User: The target is a small CPxCG-related zinc finger protein from Acrocarpospora, and the design is a 91-residue minibinder. What site does it cover?

Target sequence: MAYADWLAIYDRSYEDPPSTNIAECPDCGARELRLAFVQDTWNPERGVPRFWCGSCLTGIFFCGFTMPENATVVSAAEIPNFRIISPDD

Starting binder: SEAERKQRMRNVRAMLKQIAYENPEIDKDVANSFLDKLEDAVDNDTEVDLSDKEIEVFKKLFPIIKQSDYLLDMFFSATPHNKDQLLSYLQ

Predicted structure:
Amino acid sequence: MAYADWLAIYDRSYEDPPSTNIAECPDCGARELRLAFVQDTWNPERGVPRFWCGSCLTGIFFCGFTMPENATVVSAAEIPNFRIISPDD
Amino acid sequence: SEAERKQRMRNVRAMLKQIAYENPEIDKDVANSFLDKLEDAVDNDTEVDLSDKEIEVFKKLFPIIKQSDYLLDMFFSATPHNKDQLLSYLQ
């Protein structure tokens, strides 16, 4: 289990959002992956991606990113406090 | 709750590790020392006492965190009683 597995699935979800629905969580195997962005206040083309499993509440974090055209934009309050996996974990 | 607060600190540690991974000029050992001091200060409700090297790393990390109100909120929500002191290091 590694950050790289999460990153690969994130990359596919970013490029093809419907693929998120059938992907399995690298940690627990559930098909509960979520991708959402919290939009930047002063640069609306960018957002902080949040990518996590709704079942085991594990996921990954990135600094701000250019959002895809069909990004799901949410408020910070809609993002659960999930456990973030580090690159060297 | 306390469990949620500890999760927030763990998430801040993960955030700063990711920033250091993407920014090689940030000394990862010093960044980890900075995070250890932050966590200890939060756990004990004490002031944080940063070394010159840790202040230098914080000054490199903060502009990246500041790019997003969400990242700022994540960082300061994990360090609720240390915000003023941390900001003072940046002046």

Expert: The site combines the target's strand residues Val38, Val48 and Arg50, a loop bearing Phe61, Cys63 and Phe65, and a tail running from Ile79 to Asp88. Binder helix 1 follows the tail and reaches the loop, while helix 4 rests on the strands. All structures and outcomes here are computed, and none is measured.

User: What does Glu22→Met do in binder helix 1?

Expert: The predicted effect is strongly positive. The glutamate only grazes target Cys63, whereas methionine packs against target Phe62. Binder Gln18 gains contact with that ring and a hydrogen bond to the Cys63 backbone, although binder Gln7 and Asp69 lose hydrogen bonds. A flexible, nonpolar side chain probably suits this hydrophobic loop better than a charge. This design becomes the reference, the running best on which the next step builds.

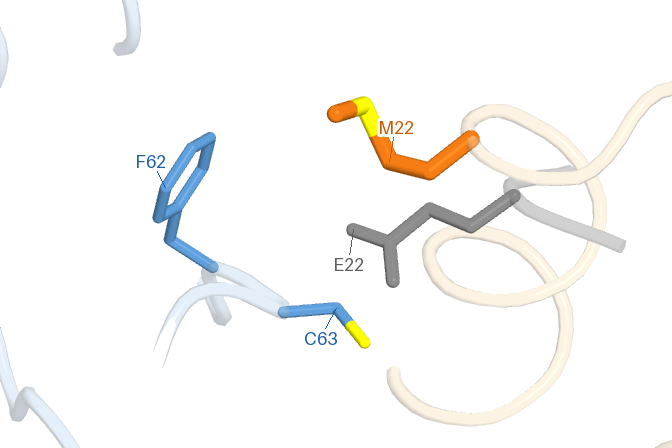
Glu22→Met beside target Phe62 and Cys63, with the old side chain gray, the new one orange and target residues blue. The close-ups each come from a single predicted structure, whose polar contacts are dashed; some don't hold up in repeat predictions, and the text doesn't count them.

User: And Gln18→Tyr, one turn earlier?

Expert: The modelled interaction gets weaker. Tyrosine still lies against target Tyr3, Phe61, Phe62 and Pro87, but lacks glutamine's hydrogen bonds to Tyr3 and the Cys63 backbone. Even among aromatic neighbours, a ring apparently cannot make up for the amide.

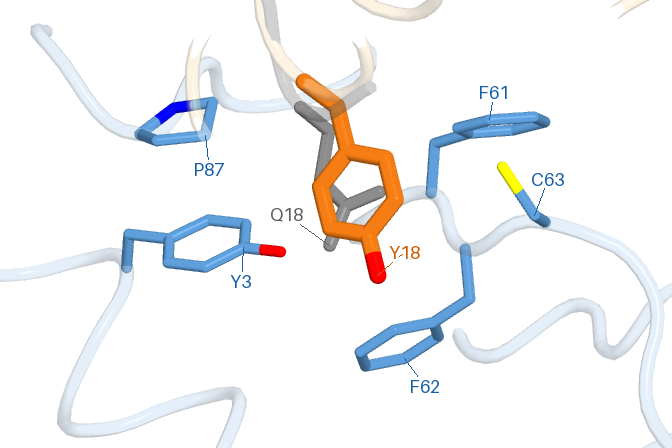
Gln18→Tyr among target Tyr3, Phe61, Phe62, Cys63 and Pro87.

User: What about Gln67→Glu in helix 3?

Expert: The predicted effect is about neutral, so the reference stays. A hydrogen bond to target Arg46 becomes a salt bridge, while packing against target Phe65 disappears. The gain and loss may cancel.

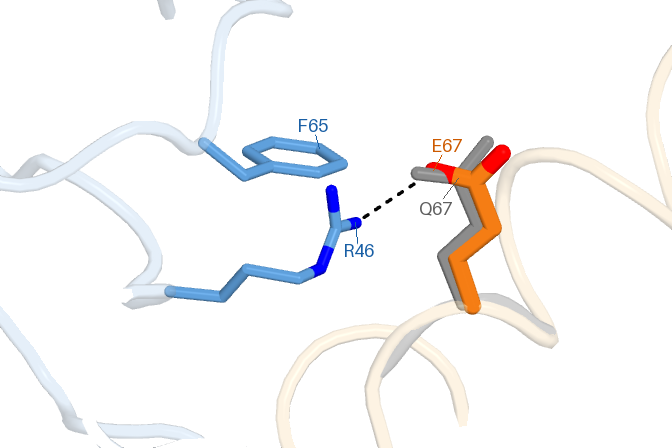
Gln67→Glu with target Arg46 and Phe65.

User: How does Asn11→Met + Ile64→Met fare?

Expert: The modelled interaction gets much weaker, and the binder can no longer be placed reliably. In the reference, Asn11 in helix 1 hydrogen-bonds to target Asn81 and the backbone of Phe82 and Ile84, while Ile64 in helix 3 only skims the target's loop. Methionine cannot reproduce those bonds, which makes position 11 the likelier cause, though the edits are not separated.

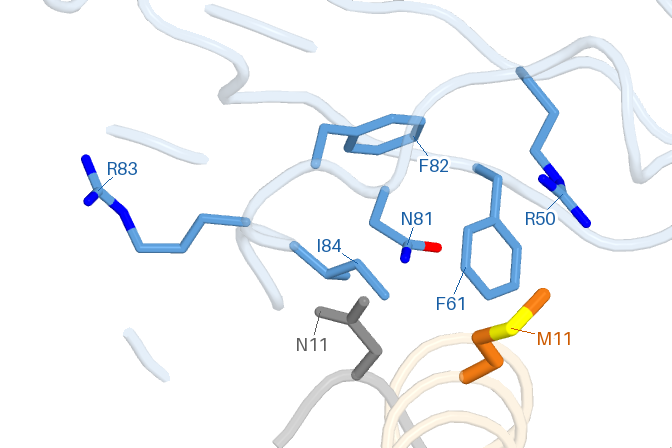
Asn11→Met with target residues including Asn81, Phe82 and Ile84.

User: What happens with Ala14→Leu?

Expert: It has a large negative predicted effect. Ala14 in helix 1 fits against target Ile84 and Ser86, and with leucine no dependable arrangement of the complex emerges. The helix probably sits too close to the tail to admit a bigger side chain.

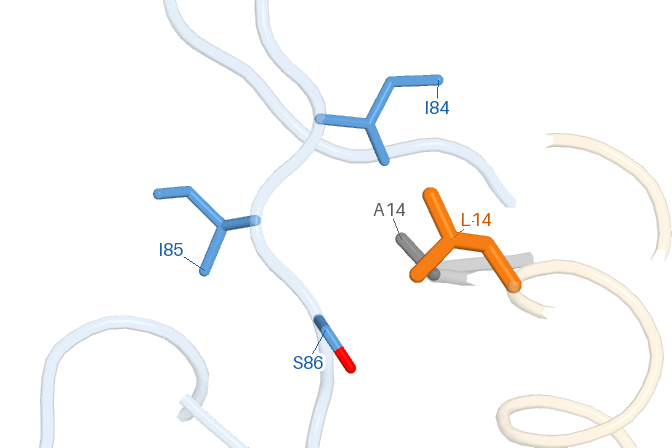
Ala14→Leu next to target Ile84, Ile85 and Ser86.

User: And Tyr21→Trp + Met22→Leu + Tyr70→Asp?

Expert: Together they weaken the modelled interaction. In helix 1, Trp21 loses tyrosine's contact with target Pro87, and Leu22 loses methionine's with target Phe62. In helix 4, Asp70 still touches target Val38 and Val48 and forms a salt bridge with Arg50, but gives up the ring's packing against Arg50 and Ala76. The new charge pair seems not to repay the combined losses.

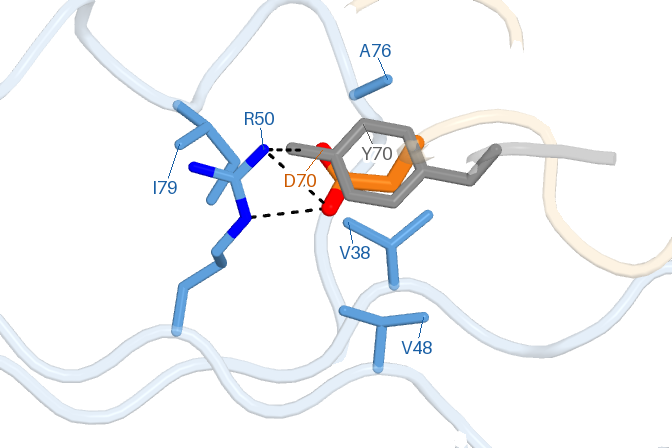
Tyr70→Asp with target Val38, Val48, Arg50, Ala76 and Ile79.

User: What comes of Asp29→Lys + Lys66→Ile?

Expert: The modelled interaction gets stronger, and both edits enter the reference. These positions, in helices 2 and 3, make no lasting target contact before or after. Elsewhere, binder Tyr21 gains packing and a hydrogen bond with target Asp88, while binder Gln18 loses contacts with target Phe62, Cys63 and Pro87. The benefit looks indirect and cannot be assigned to either edit.

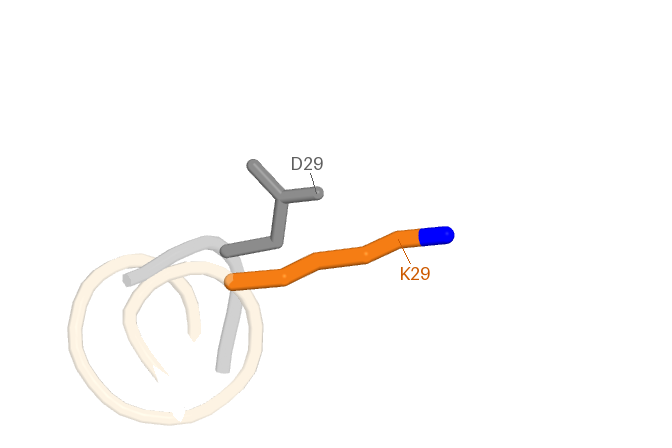
Asp29→Lys, with no target residue near enough to draw.

User: What about Asn32→His in helix 2?

Expert: Its predicted effect is negative. Histidine hydrogen-bonds to target Asp88, where asparagine has no regular partner, but binder Lys17 stops packing against target Pro87. The added bond may come at the cost of how the tail sits on helix 1.

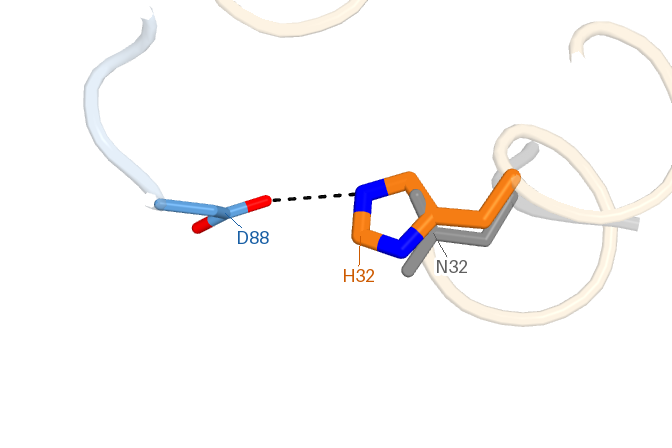
Asn32→His beside target Asp88.

User: How does Asp69→Glu + Met74→Gln in helix 4 turn out?

Expert: This step makes the modelled interaction far weaker. Asp69 only brushes target Thr41; the longer glutamate hydrogen-bonds to it and reaches target Trp42, but also approaches the negative charge of target Asp40. Gln74 loses methionine's packing against target Arg50, and binder Tyr21 and Gln67 lose hydrogen bonds. Repulsion and these losses plausibly outweigh the new contacts.

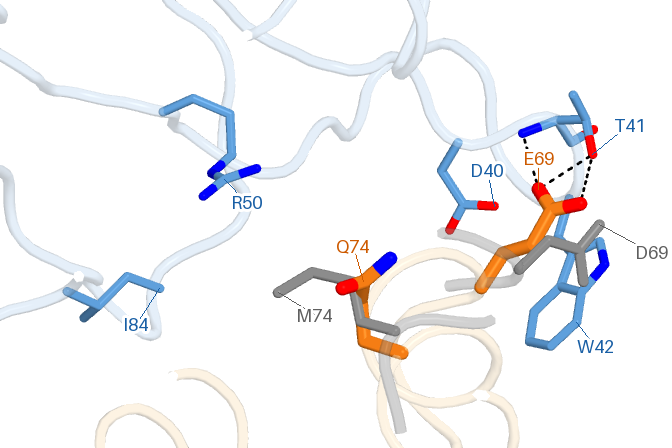
Asp69→Glu + Met74→Gln with target Asp40, Thr41, Trp42, Arg50 and Ile84.

User: And Lys17→Glu + Gln67→Leu + Met74→Phe?

Expert: The predicted effect is strongly negative, leaving no trustworthy model of the complex. In the reference, Lys17 in helix 1 lies on target Pro87 and forms a salt bridge with Asp88, so glutamate could turn attraction into repulsion. Leu67 cannot keep the hydrogen bond to target Arg46, and Phe74 puts a rigid ring where methionine meets target Arg50. Any of these could contribute.

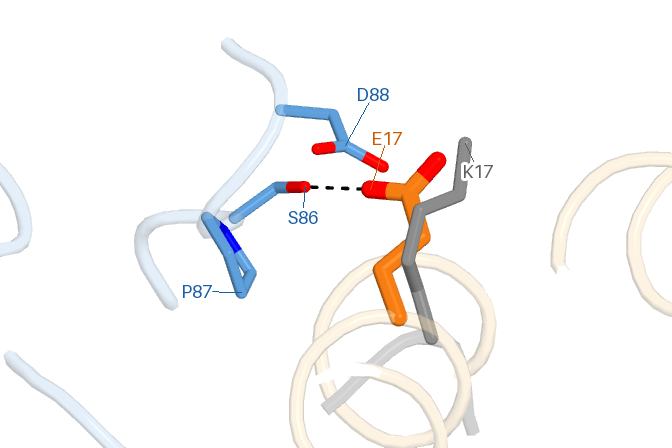
Lys17→Glu near target Ser86, Pro87 and Asp88.

User: What does Gln18→Gly + Glu25→Asp + Pro63→Ile do?

Expert: It greatly weakens the modelled interaction. Glycine removes the side chain that hydrogen-bonds to target Tyr3 and packs against Tyr3 and Phe61, and binder Tyr21 loses its hold on target Asp88. Binder positions 25, in a loop, and 63, in helix 3, have no stable target contact either way. Glycine, which also tends to loosen helices, is the main suspect, though it is not tested alone.

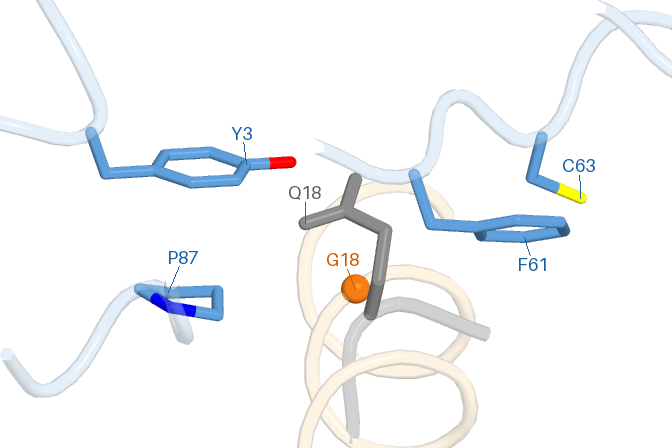
Gln18→Gly with target Tyr3, Phe61, Cys63 and Pro87.

User: What about Gln7→Met + Met22→Gln + Ile64→Glu?

Expert: A large negative effect is predicted. Met7 in helix 1 keeps contact with target Arg83 but loses glutamine's hydrogen bond to the Asn81 backbone, and binder Arg10 comes close to the like-charged Arg83. Gln22 and Glu64 lose their predecessors' light touch on target Cys63. Polar groups may suit that loop poorly, but each edit's share is unknown.

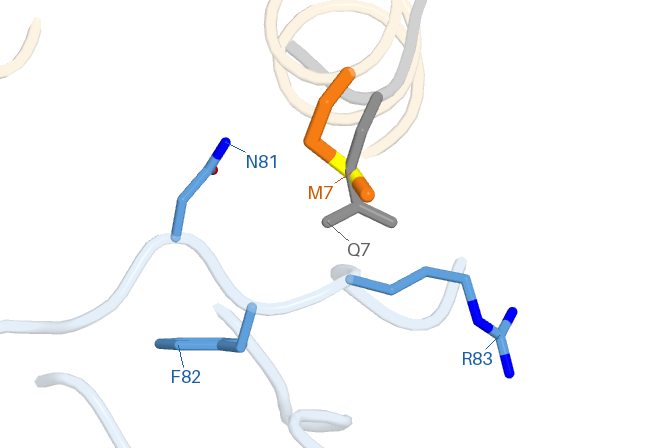
Gln7→Met beside target Asn81, Phe82 and Arg83.

User: And Leu50→Ile + Leu61→Phe in the binder?

Expert: The modelled interaction becomes much weaker. Neither position, in a loop and helix 3 respectively, holds a target contact before or after. Yet the interface shifts: binder Ile19 leaves target Phe61, and binder Gln7 and Tyr21 lose hydrogen bonds, although Gln18 regains contacts with the target's loop. Altered packing within the binder may be moving helix 1.

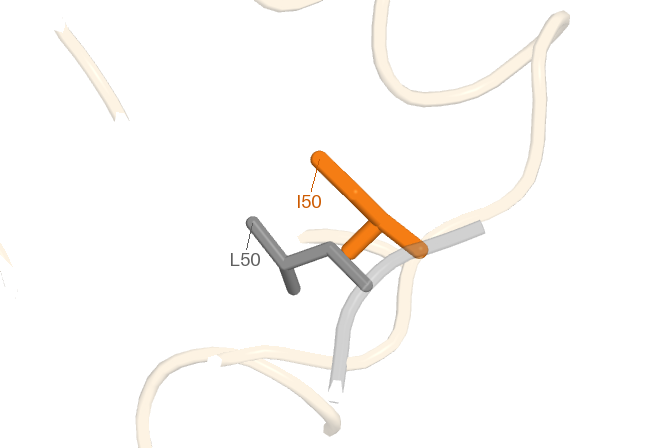
Leu50→Ile, with no target residue close enough to show.

User: How does Glu25→Asp + Leu50→Ile + Lys59→Arg fare?

Expert: The predicted effect is positive, and this becomes the reference. These conservative swaps, in loops and helix 3, make no persistent target contact, and the only gain is binder Gln7 packing against target Asn81. The contacts do not really explain the result. Since Asp25 and Ile50 are tolerated here, their earlier setbacks more likely stem from the accompanying edits.

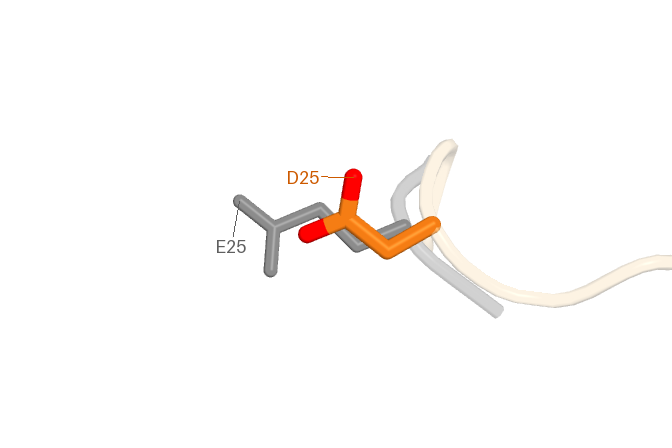
Glu25→Asp, with no target residue within drawing range.

User: What happens with Tyr21→His + Leu71→Ala?

Expert: The modelled interaction gets far weaker, and the binder's placement becomes uncertain. In the reference, Tyr21 rests on target Pro87 and hydrogen-bonds to Asp88, while Leu71 in helix 4 sits among target Val48, Phe61 and Phe65. Alanine probably leaves a hydrophobic gap, and histidine may not reach as far as tyrosine, so both regions could suffer.

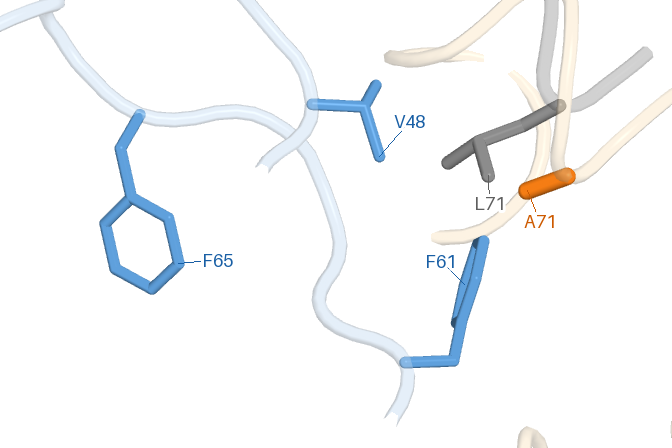
Leu71→Ala among target Val48, Phe61 and Phe65.

User: And Gln7→Asp?

Expert: Its predicted effect is strongly negative. Glutamine packs against target Asn81 and Arg83, whereas the shorter aspartate hardly reaches Asn81 and forms no salt bridge with Arg83. Binder Arg10 also ends up near that positive charge. Reach appears to matter more here than an opposite charge.

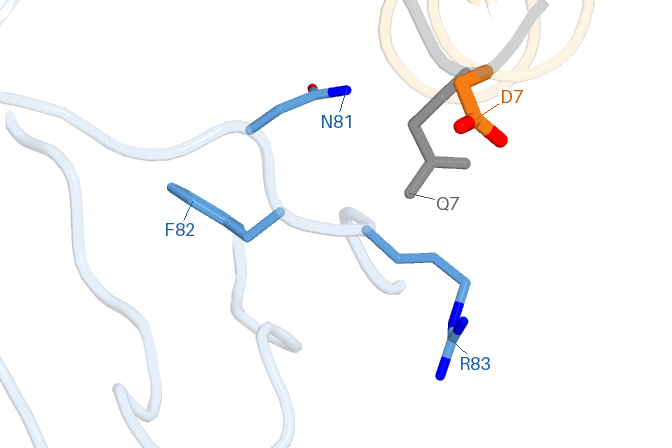
Gln7→Asp with target Asn81, Phe82 and Arg83.

User: What about Asn11→Leu + Gln18→Arg?

Expert: The pair makes the modelled interaction much weaker, with no reliable bound structure. Leucine cannot supply Asn11's hydrogen bonds to the target's tail, and arginine brings length and charge to where Gln18 meets target Tyr3, Phe61 and Pro87. This fits earlier signs that both amides matter, without telling their effects apart.

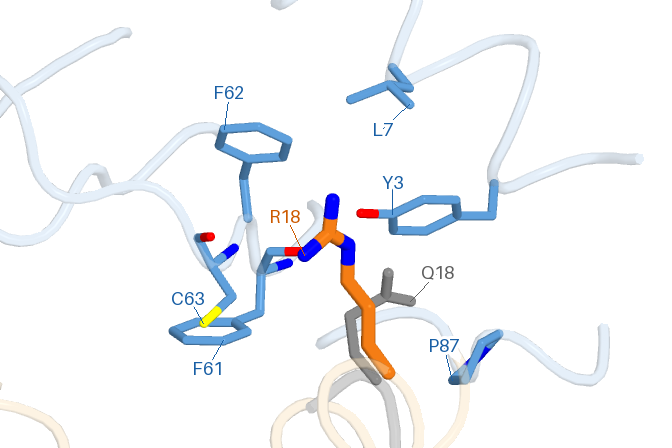
Gln18→Arg laid onto the earlier design's pose, near target Tyr3, Phe61, Phe62 and Pro87.

User: What does Glu4→Asn + Ile64→Phe + Leu71→Ile do?

Expert: The predicted effect is large and negative. Position 4 in helix 1 keeps its backbone hydrogen bond to target Asn81, and Ile71 touches the same target residues as leucine. Phe64 loses a faint contact with target Cys63 and Phe65, while binder Lys17 leaves target Pro87 and binder Tyr21 leaves Asp88. Changed bulk or branching may shift the fit, but the local contacts do not identify a cause.

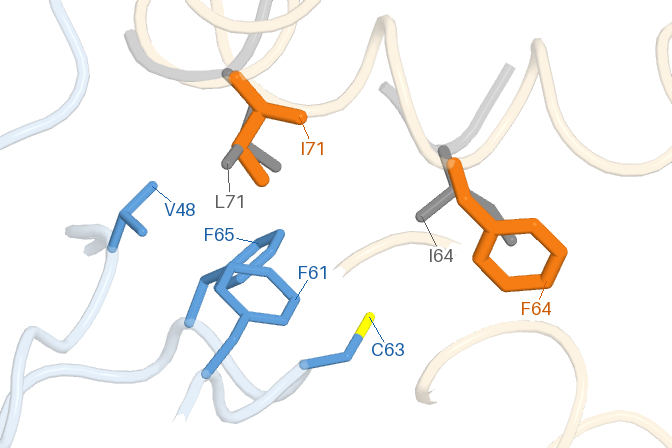
Leu71→Ile + Ile64→Phe with target Val48, Phe61, Cys63 and Phe65.

User: Which design is best overall?

Expert: It is the reference carrying Glu22→Met + Glu25→Asp + Asp29→Lys + Leu50→Ile + Lys59→Arg + Lys66→Ile. Its modelled interaction is much stronger than the starting design's, and its interface is predicted with confidence. Of the edited residues, only Met22 packs against the target, now at Cys63.

Final binder: SEAERKQRMRNVRAMLKQIAYMNPDIDKKVANSFLDKLEDAVDNDTEVDISDKEIEVFRKLFPIIIQSDYLLDMFFSATPHNKDQLLSYLQ

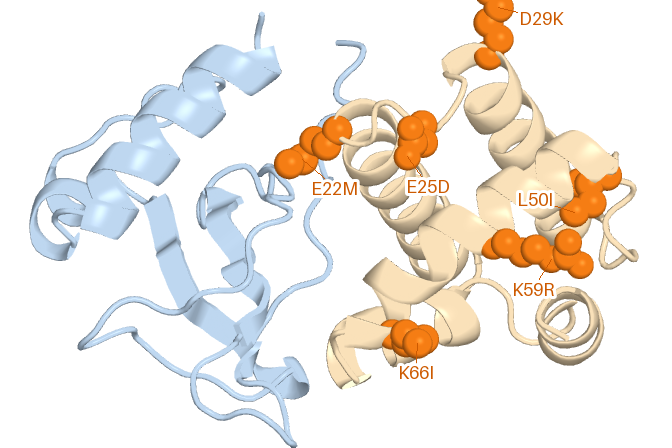
The final complex, with the target pale blue, the binder pale orange and side chains that differ from the start as orange spheres.

User: So what does this target want from a binder?

Expert: Along the target's tail, the predictions favor a helix with Gln7 reaching Asn81 and Arg83, Asn11 hydrogen-bonding to the backbone, and a small Ala14 against Ile84. Further along, binder Lys17 and Tyr21 cover target Pro87 and offer Asp88 a positive charge and a hydrogen bond, while binder Gln18 presents an amide to target Tyr3.

Around the target's Phe61 loop, they favor nonpolar side chains: binder Met15, Ile19, Met22 and Leu71. Binder Tyr70 lays a ring across the strands, and position 67 accepts glutamine or glutamate opposite target Arg46. Several of these preferences rest on combined edits, and those for Met15 and Ile19 on contacts alone.

The predictions argue against bulk at binder position 14, replacing the amides at 7, 11 and 18, bringing acidic groups closer to target Asp40 or Asp88, and trading existing packing for a new polar contact.